# Recognition of cystatin Pr15a by a helical minibinder

A tryptophan projects from a loop of cystatin Pr15a, a protein of *Platymeris rhadamanthus*, offering its broad indole ring to a 64-residue minibinder.

Target sequence: TPKVCAGCPVEVDPNREDIKKSLAHVMAAKNSPDELVRIIKASTQVVNGIKYKVVFEVKNPSTNQVKICKTAYVSRPWEYEGYNVLEFGCKA

Starting binder: GSSEVPLAAFRELLRQFQRHMSKNDRKLERRAREFFREYFALEGLPEAVIEREFDRVMRRRRRN

Modelled complex:
């Protein structure tokens, strides 16, 4: 039985400081008008860098519309600054 | 917790980093070390372990 999978997704504490920091950077890069309400779920995976997957709730401060969003992005800071966003989508 | 899972992940990432790093990119080496120190401390690896593993990879590169 395999004991350790080095490249498998691992669920992490959604309140961990790197999750909030990286998600904020991604939202700003997308020019999102929404405010973050809470981070519901997060995982990381080693994939030539760190791939983040985050499920989060946002609220548009102008309309009060609430949405659940999912995003996936890769950090490879030895190669580029910021994040390579693979997915970003929301549903009301 | 156990450090077994984050150590295996770190070694895999180091292997991937080694394949992509150019020999003369000291700026990338510094950025990678800073990132590995921060990220894997959050994963629970002791700093001494992180530095030893990174230095092992850098020593191998110098031999090439």

This tryptophan, target W78, initially lies among binder residues L13 and F17 of helix 1 and L28, A32, F35 and F36 of helix 2. All structures and binding effects described here are computed predictions, not laboratory measurements. Each design mutates the parent sequence, meaning the best binder found so far.

## 1. Y to L at position 39

Introducing Y to L at position 39 is predicted to lower binding. On helix 2, the tyrosine hydrogen-bonds to target T44 and rests against both T44 and I50. Leucine keeps only the I50 contact, which suggests that a shorter, purely nonpolar side chain serves this partly polar patch less well. The tyrosine stays.

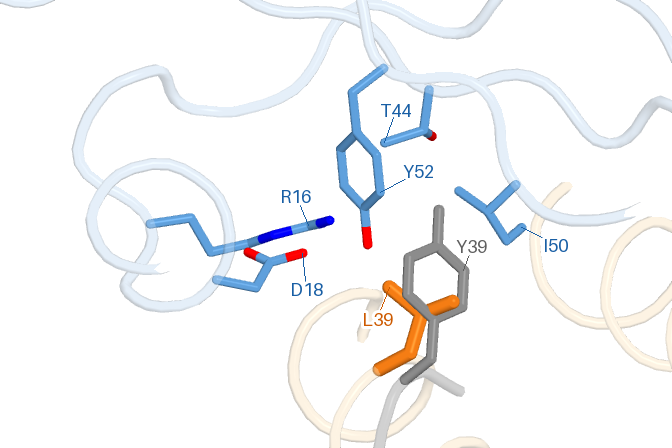
Y to L at position 39, with the old side chain gray, the new one orange and target R16, D18, T44, I50 and Y52 blue. The close-ups each come from a single predicted structure, whose polar contacts are dashed; some don't hold up in repeat predictions, and the text doesn't count them.

## 2. Q to F at position 16, R to K at 31, Y to H at 39

The modelled interaction of this triple variant gains strength over the parent sequence. On helix 1, F16 gives up glutamine's hydrogen bond to the backbone of target N48 but lies across target V46, V47 and N48. K31 loses arginine's bonds to the backbone of target P77 and Y80. H39 loses the bond to target T44, which binder E43 now engages.

Covering the target's valines with a phenyl ring may outweigh the lost hydrogen bonds, although no mutation can be credited alone. All three are carried forward.

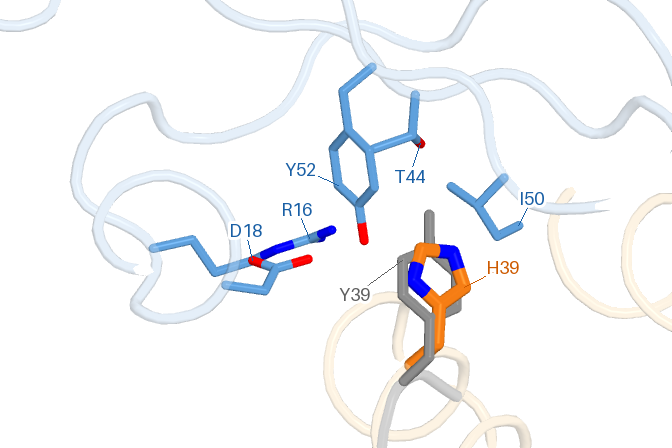
Y to H at position 39, beside target T44, I50 and Y52.

## 3. L to T at position 28

For predicted binding, L to T at position 28 is beneficial. Both side chains touch target W78 from helix 2. Binder K31 now meets that ring as L13 leaves it, while A8 loses target A6 and H39 loses target T44. These shifts do not clearly explain the gain. T28 joins the parent sequence.

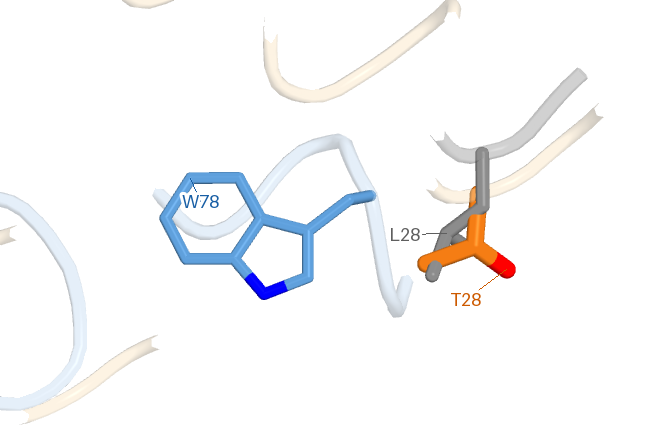
L to T at position 28, beside target W78.

## 4. H to Y at position 39

Introducing H to Y at position 39 is expected to raise binding slightly. Histidine touches only target I50, whereas tyrosine also recovers the packing and hydrogen bond with target T44. Its longer reach probably lets it serve the nonpolar and polar neighbours together. Y39 is carried forward.

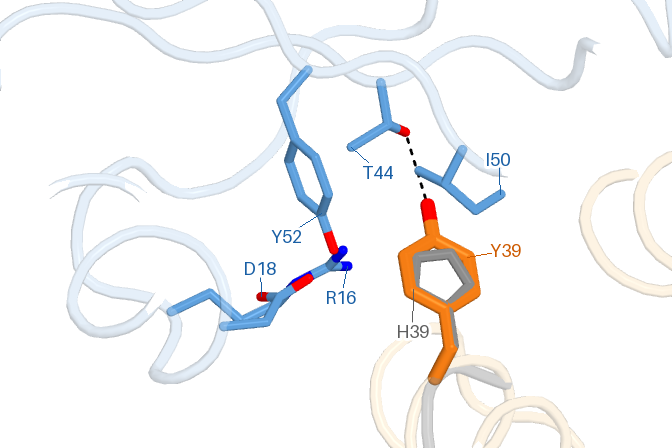
H to Y at position 39, beside target T44, I50 and Y52.

## 5. A to L at position 8

The variant with A to L at position 8 keeps roughly the predicted strength of the parent sequence. Either residue meets target V4 from helix 1, and the extra carbons find no further partner. A8 remains.

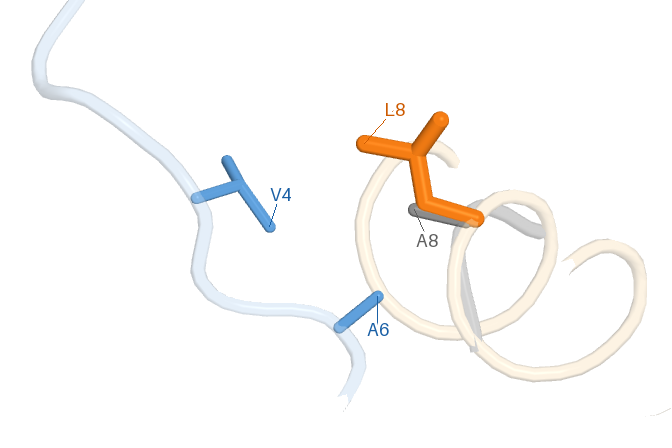
A to L at position 8, near target V4 and A6.

## 6. V to L at position 5

For computed binding, V to L at position 5 is of little consequence. On helix 1, valine only grazes target V4, while leucine settles against target V4 and V10. The added contact may be too peripheral to matter, and the mutation is not kept.

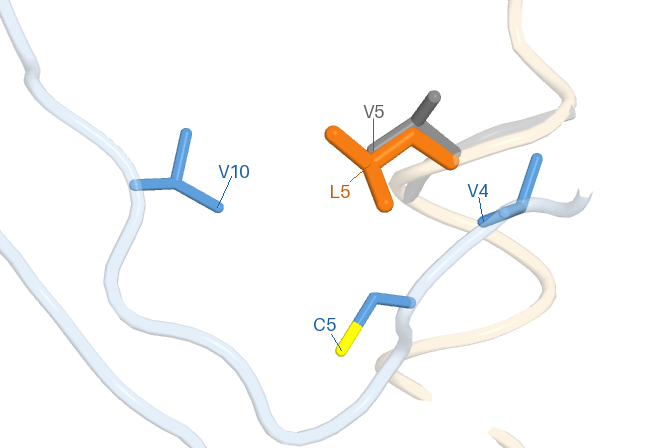
V to L at position 5, near target V4, C5 and V10.

## 7. E to L at position 12, H to S at 20, F to M at 36

Introducing these mutations leaves predicted binding essentially intact. L12 touches target A6 and V46 as glutamate does, and the flexible, nonpolar M36 takes over phenylalanine's contact with target W78. S20 gives up histidine's packing against target N48. The largely preserved nonpolar contacts may account for the tolerance. The parent sequence is unchanged.

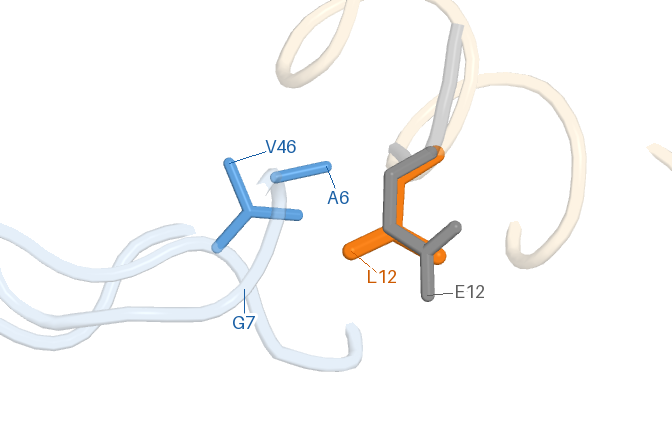
E to L at position 12, near target A6, G7 and V46.

## 8. F to R at position 17, F to I at 35, L to Y at 42

This variant loses a great deal of predicted strength against the parent sequence. In the parent, F17 contacts target W78, F35 spans target I50, P77 and W78, and L42 lies against target R16 and D18. The variant cannot be placed reliably on the target, so its contacts are unknown. Removing aromatic rings and adding a charge beside the indole is a plausible cause, but the effects cannot be separated. None of the mutations is kept.

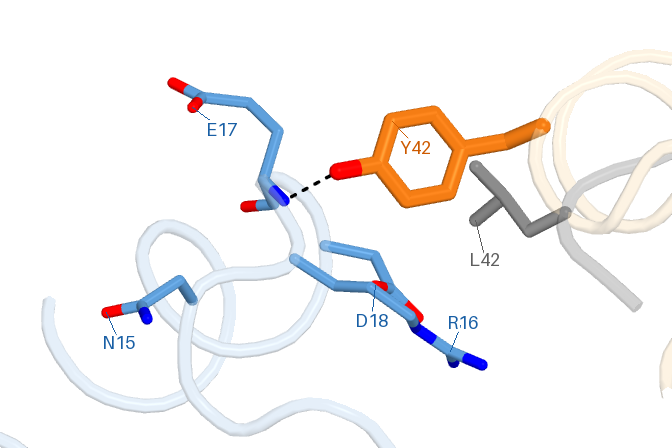
L to Y at position 42, near target R16 and D18.

## 9. F to I at position 17, K to W at 31, A to S at 32

For modelled binding, this combination is very harmful. All three original residues contact target W78. I17 still does, but S32 scarcely reaches it and W31 merely brushes target P77. Binder F35 also loses W78, while F16 and H20 lose target V46 and N48, respectively. Together the mutations appear to disturb the fit around the indole, and they are dropped.

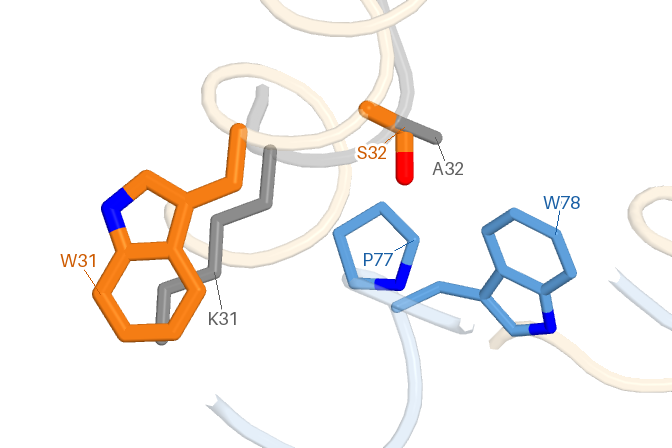
K to W at position 31 and A to S at position 32, beside target P77 and W78.

## 10. A to Y at position 8

Introducing A to Y at position 8 is predicted to leave binding about the same. Tyrosine, like alanine and leucine, contacts just target V4, so size seems to matter little here. Alanine is retained.

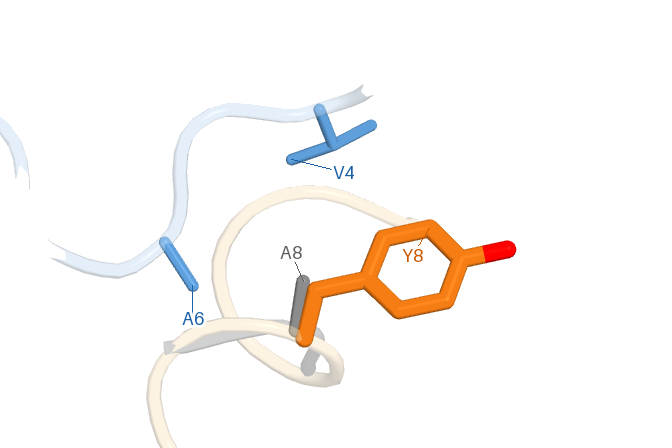
A to Y at position 8, near target V4 and A6.

## 11. Y to Q at position 39

With Y to Q at position 39, the computed interaction is weaker than that of the parent sequence. Glutamine stays against target I50 and hydrogen-bonds to target D18 and Y52, but abandons target T44. Binder L13 also loses I50. New bonds from a flexible amide apparently do not replace the ring and its hydroxyl. Y39 stays.

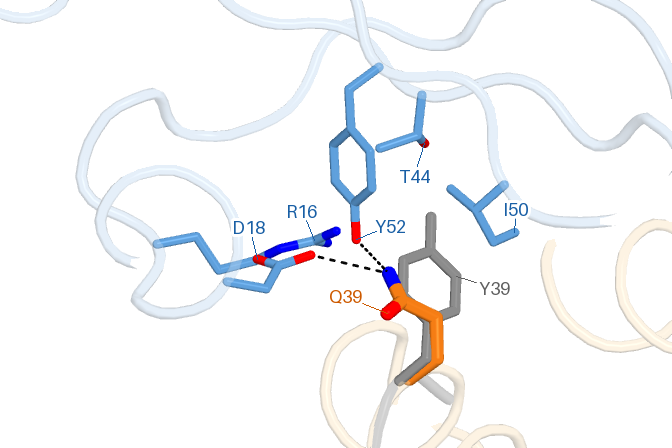
Y to Q at position 39, among target D18, T44, I50 and Y52.

## 12. Y to S at position 39

For predicted binding, Y to S at position 39 is severely damaging. Serine makes no lasting contact with the target, forfeiting both T44 and I50. A hydroxyl seems of little use without the ring that carries it across the gap. The mutation is discarded.

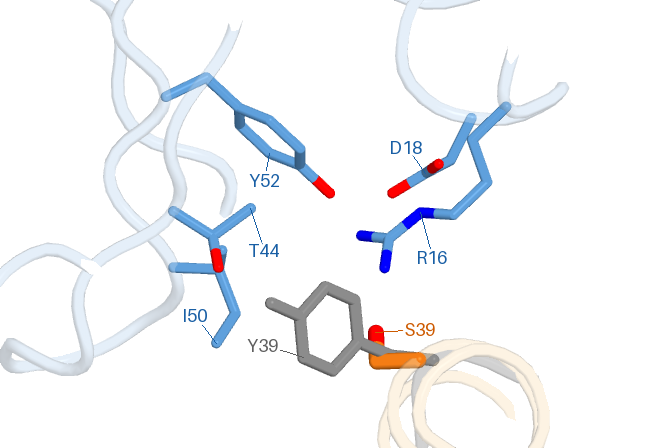
Y to S at position 39, with target T44, I50 and Y52.

## 13. L to I at position 13, F to Y at 35, E to L at 43

Introducing these mutations is expected to lower binding sharply. I13 keeps target V46 and G49 but loses I50, and nearby binder E12 and F16 lose target V46. Y35 retains phenylalanine's contacts and adds a hydrogen bond to target S75. On helix 2, L43 cannot form glutamate's salt bridge with target R16. The lost charge pair, the loosened helix 1 packing or both could be responsible. The parent sequence stands.

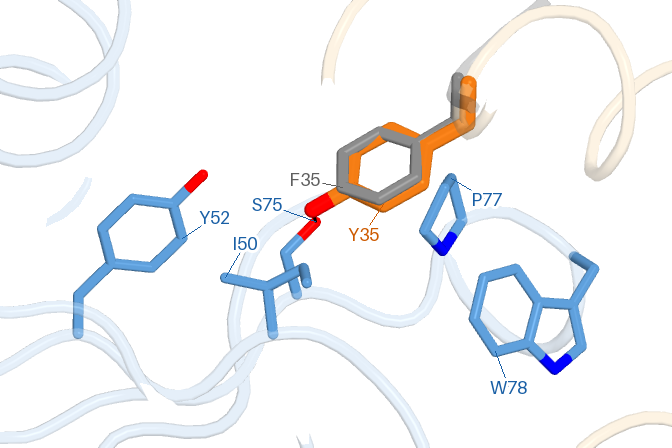
F to Y at position 35, among target I50, S75, P77 and W78.

## 14. H to S at position 20

The variant with H to S at position 20 about matches the parent sequence in modelled strength. Histidine leans on target N48 from helix 1, whereas serine only skims target N48, W78 and E79. As in design 7, the histidine contact appears dispensable, but serine brings no gain and is not adopted.

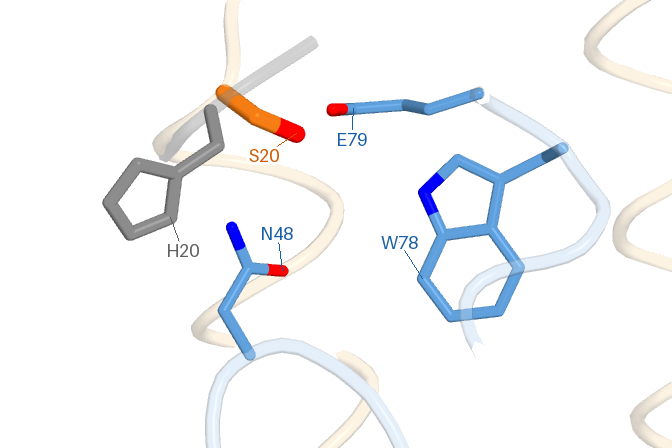
H to S at position 20, near target N48, W78 and E79.

## 15. F to Y at position 35

For computed binding, F to Y at position 35 makes little difference. Both rings cover target I50, P77 and W78, and here the hydroxyl makes no bond to target S75. The loss in design 13 therefore probably involves position 13, position 43 or the combination. F35 remains.

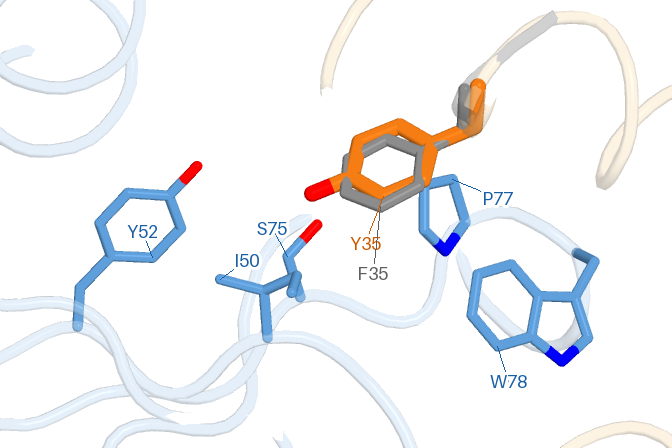
F to Y at position 35, beside target I50, P77 and W78.

## 16. A to G at position 32

Introducing A to G at position 32 leaves predicted binding much as it is. Without the methyl group, this position hardly meets target W78. Binder T28 also loses the ring, but L13 regains it and H20 hydrogen-bonds to target N48, perhaps in compensation. Glycine is not kept.

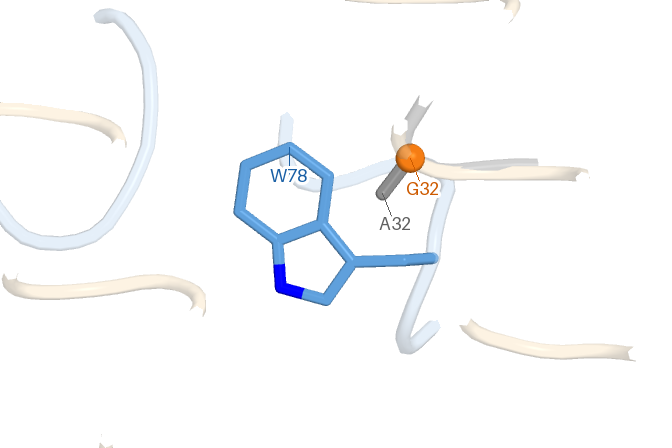
A to G at position 32, beside target W78.

## 17. A to V at position 32

With A to V at position 32, the modelled interaction keeps about the strength of the parent sequence. Valine reaches target P77 as well as W78. Binder K31 and F35 lose the indole while L13 and H20 gain it, so the added bulk seems merely to redistribute contacts. A32 stays.

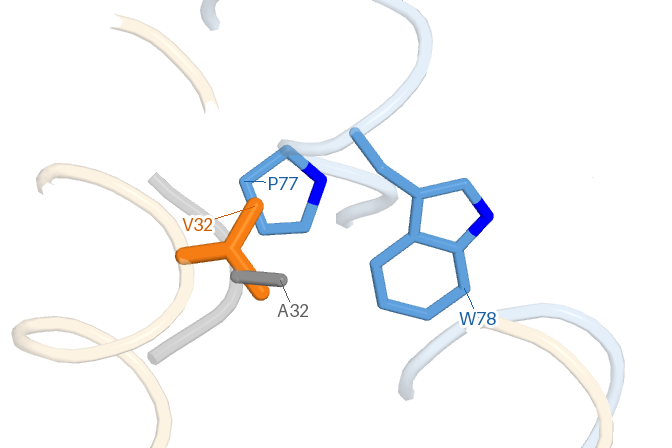
A to V at position 32, beside target P77 and W78.

## 18. Y to V at position 39

For predicted binding, Y to V at position 39 is harmful. Valine loses target T44 and makes only glancing contact with target R16, D18, I50 and Y52. It is probably too short to fill the site, and its side chain cannot hydrogen-bond. Tyrosine is retained.

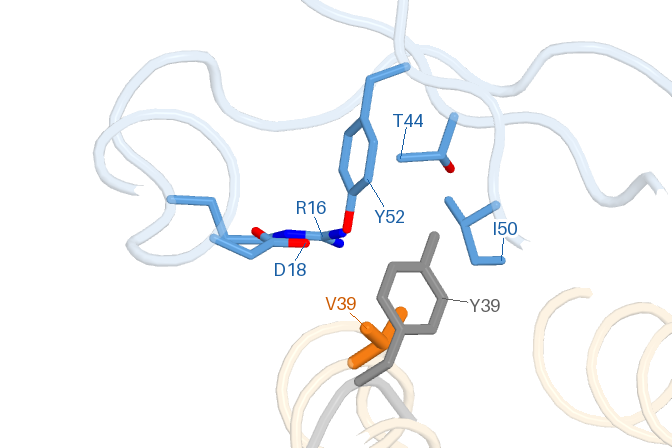
Y to V at position 39, among target R16, D18, T44, I50 and Y52.

## What the target asks of a binder

Design 4 is the best overall and is predicted to bind far better than the start. Its net mutations are Q to F at position 16, L to T at position 28 and R to K at position 31.

Final binder: GSSEVPLAAFRELLRFFQRHMSKNDRKTERKAREFFREYFALEGLPEAVIEREFDRVMRRRRRN

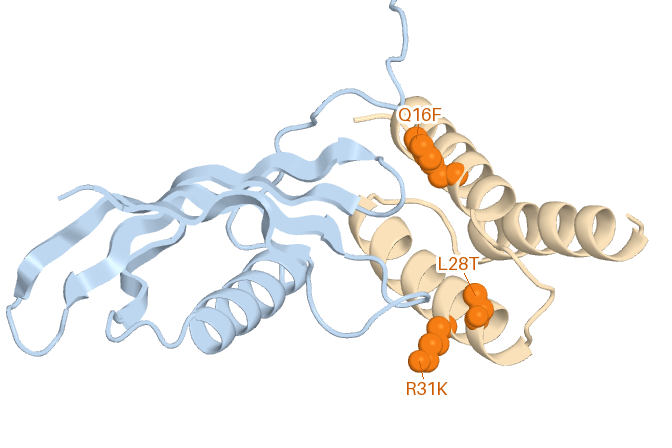
The final complex, with the target pale blue, the binder pale orange and the side chains that differ from the start as orange spheres.

The predictions favor a largely nonpolar cradle for target W78, formed by binder F17, F35 and F36 with T28, K31 and A32. Threonine outperforms leucine at 28, while tyrosine is tolerated at 35 and glycine or valine at 32. Binder L13 and F16 cover the target loop from V46 to I50, and E43 pairs with target R16, though these three positions are only ever mutated alongside others.

The clearest preference is for tyrosine at binder position 39, where it spans target I50 and T44 and hydrogen-bonds to the latter. Histidine is slightly poorer in predicted binding, leucine, glutamine and valine plainly poorer, and serine far poorer.

Extra bulk at binder positions 5 and 8 earns nothing, and position 20 accepts serine. The predictions argue against shortening Y39, against combined mutations that replace F17 and its neighbours around the indole, and against disturbing L13 and the E43 salt bridge together.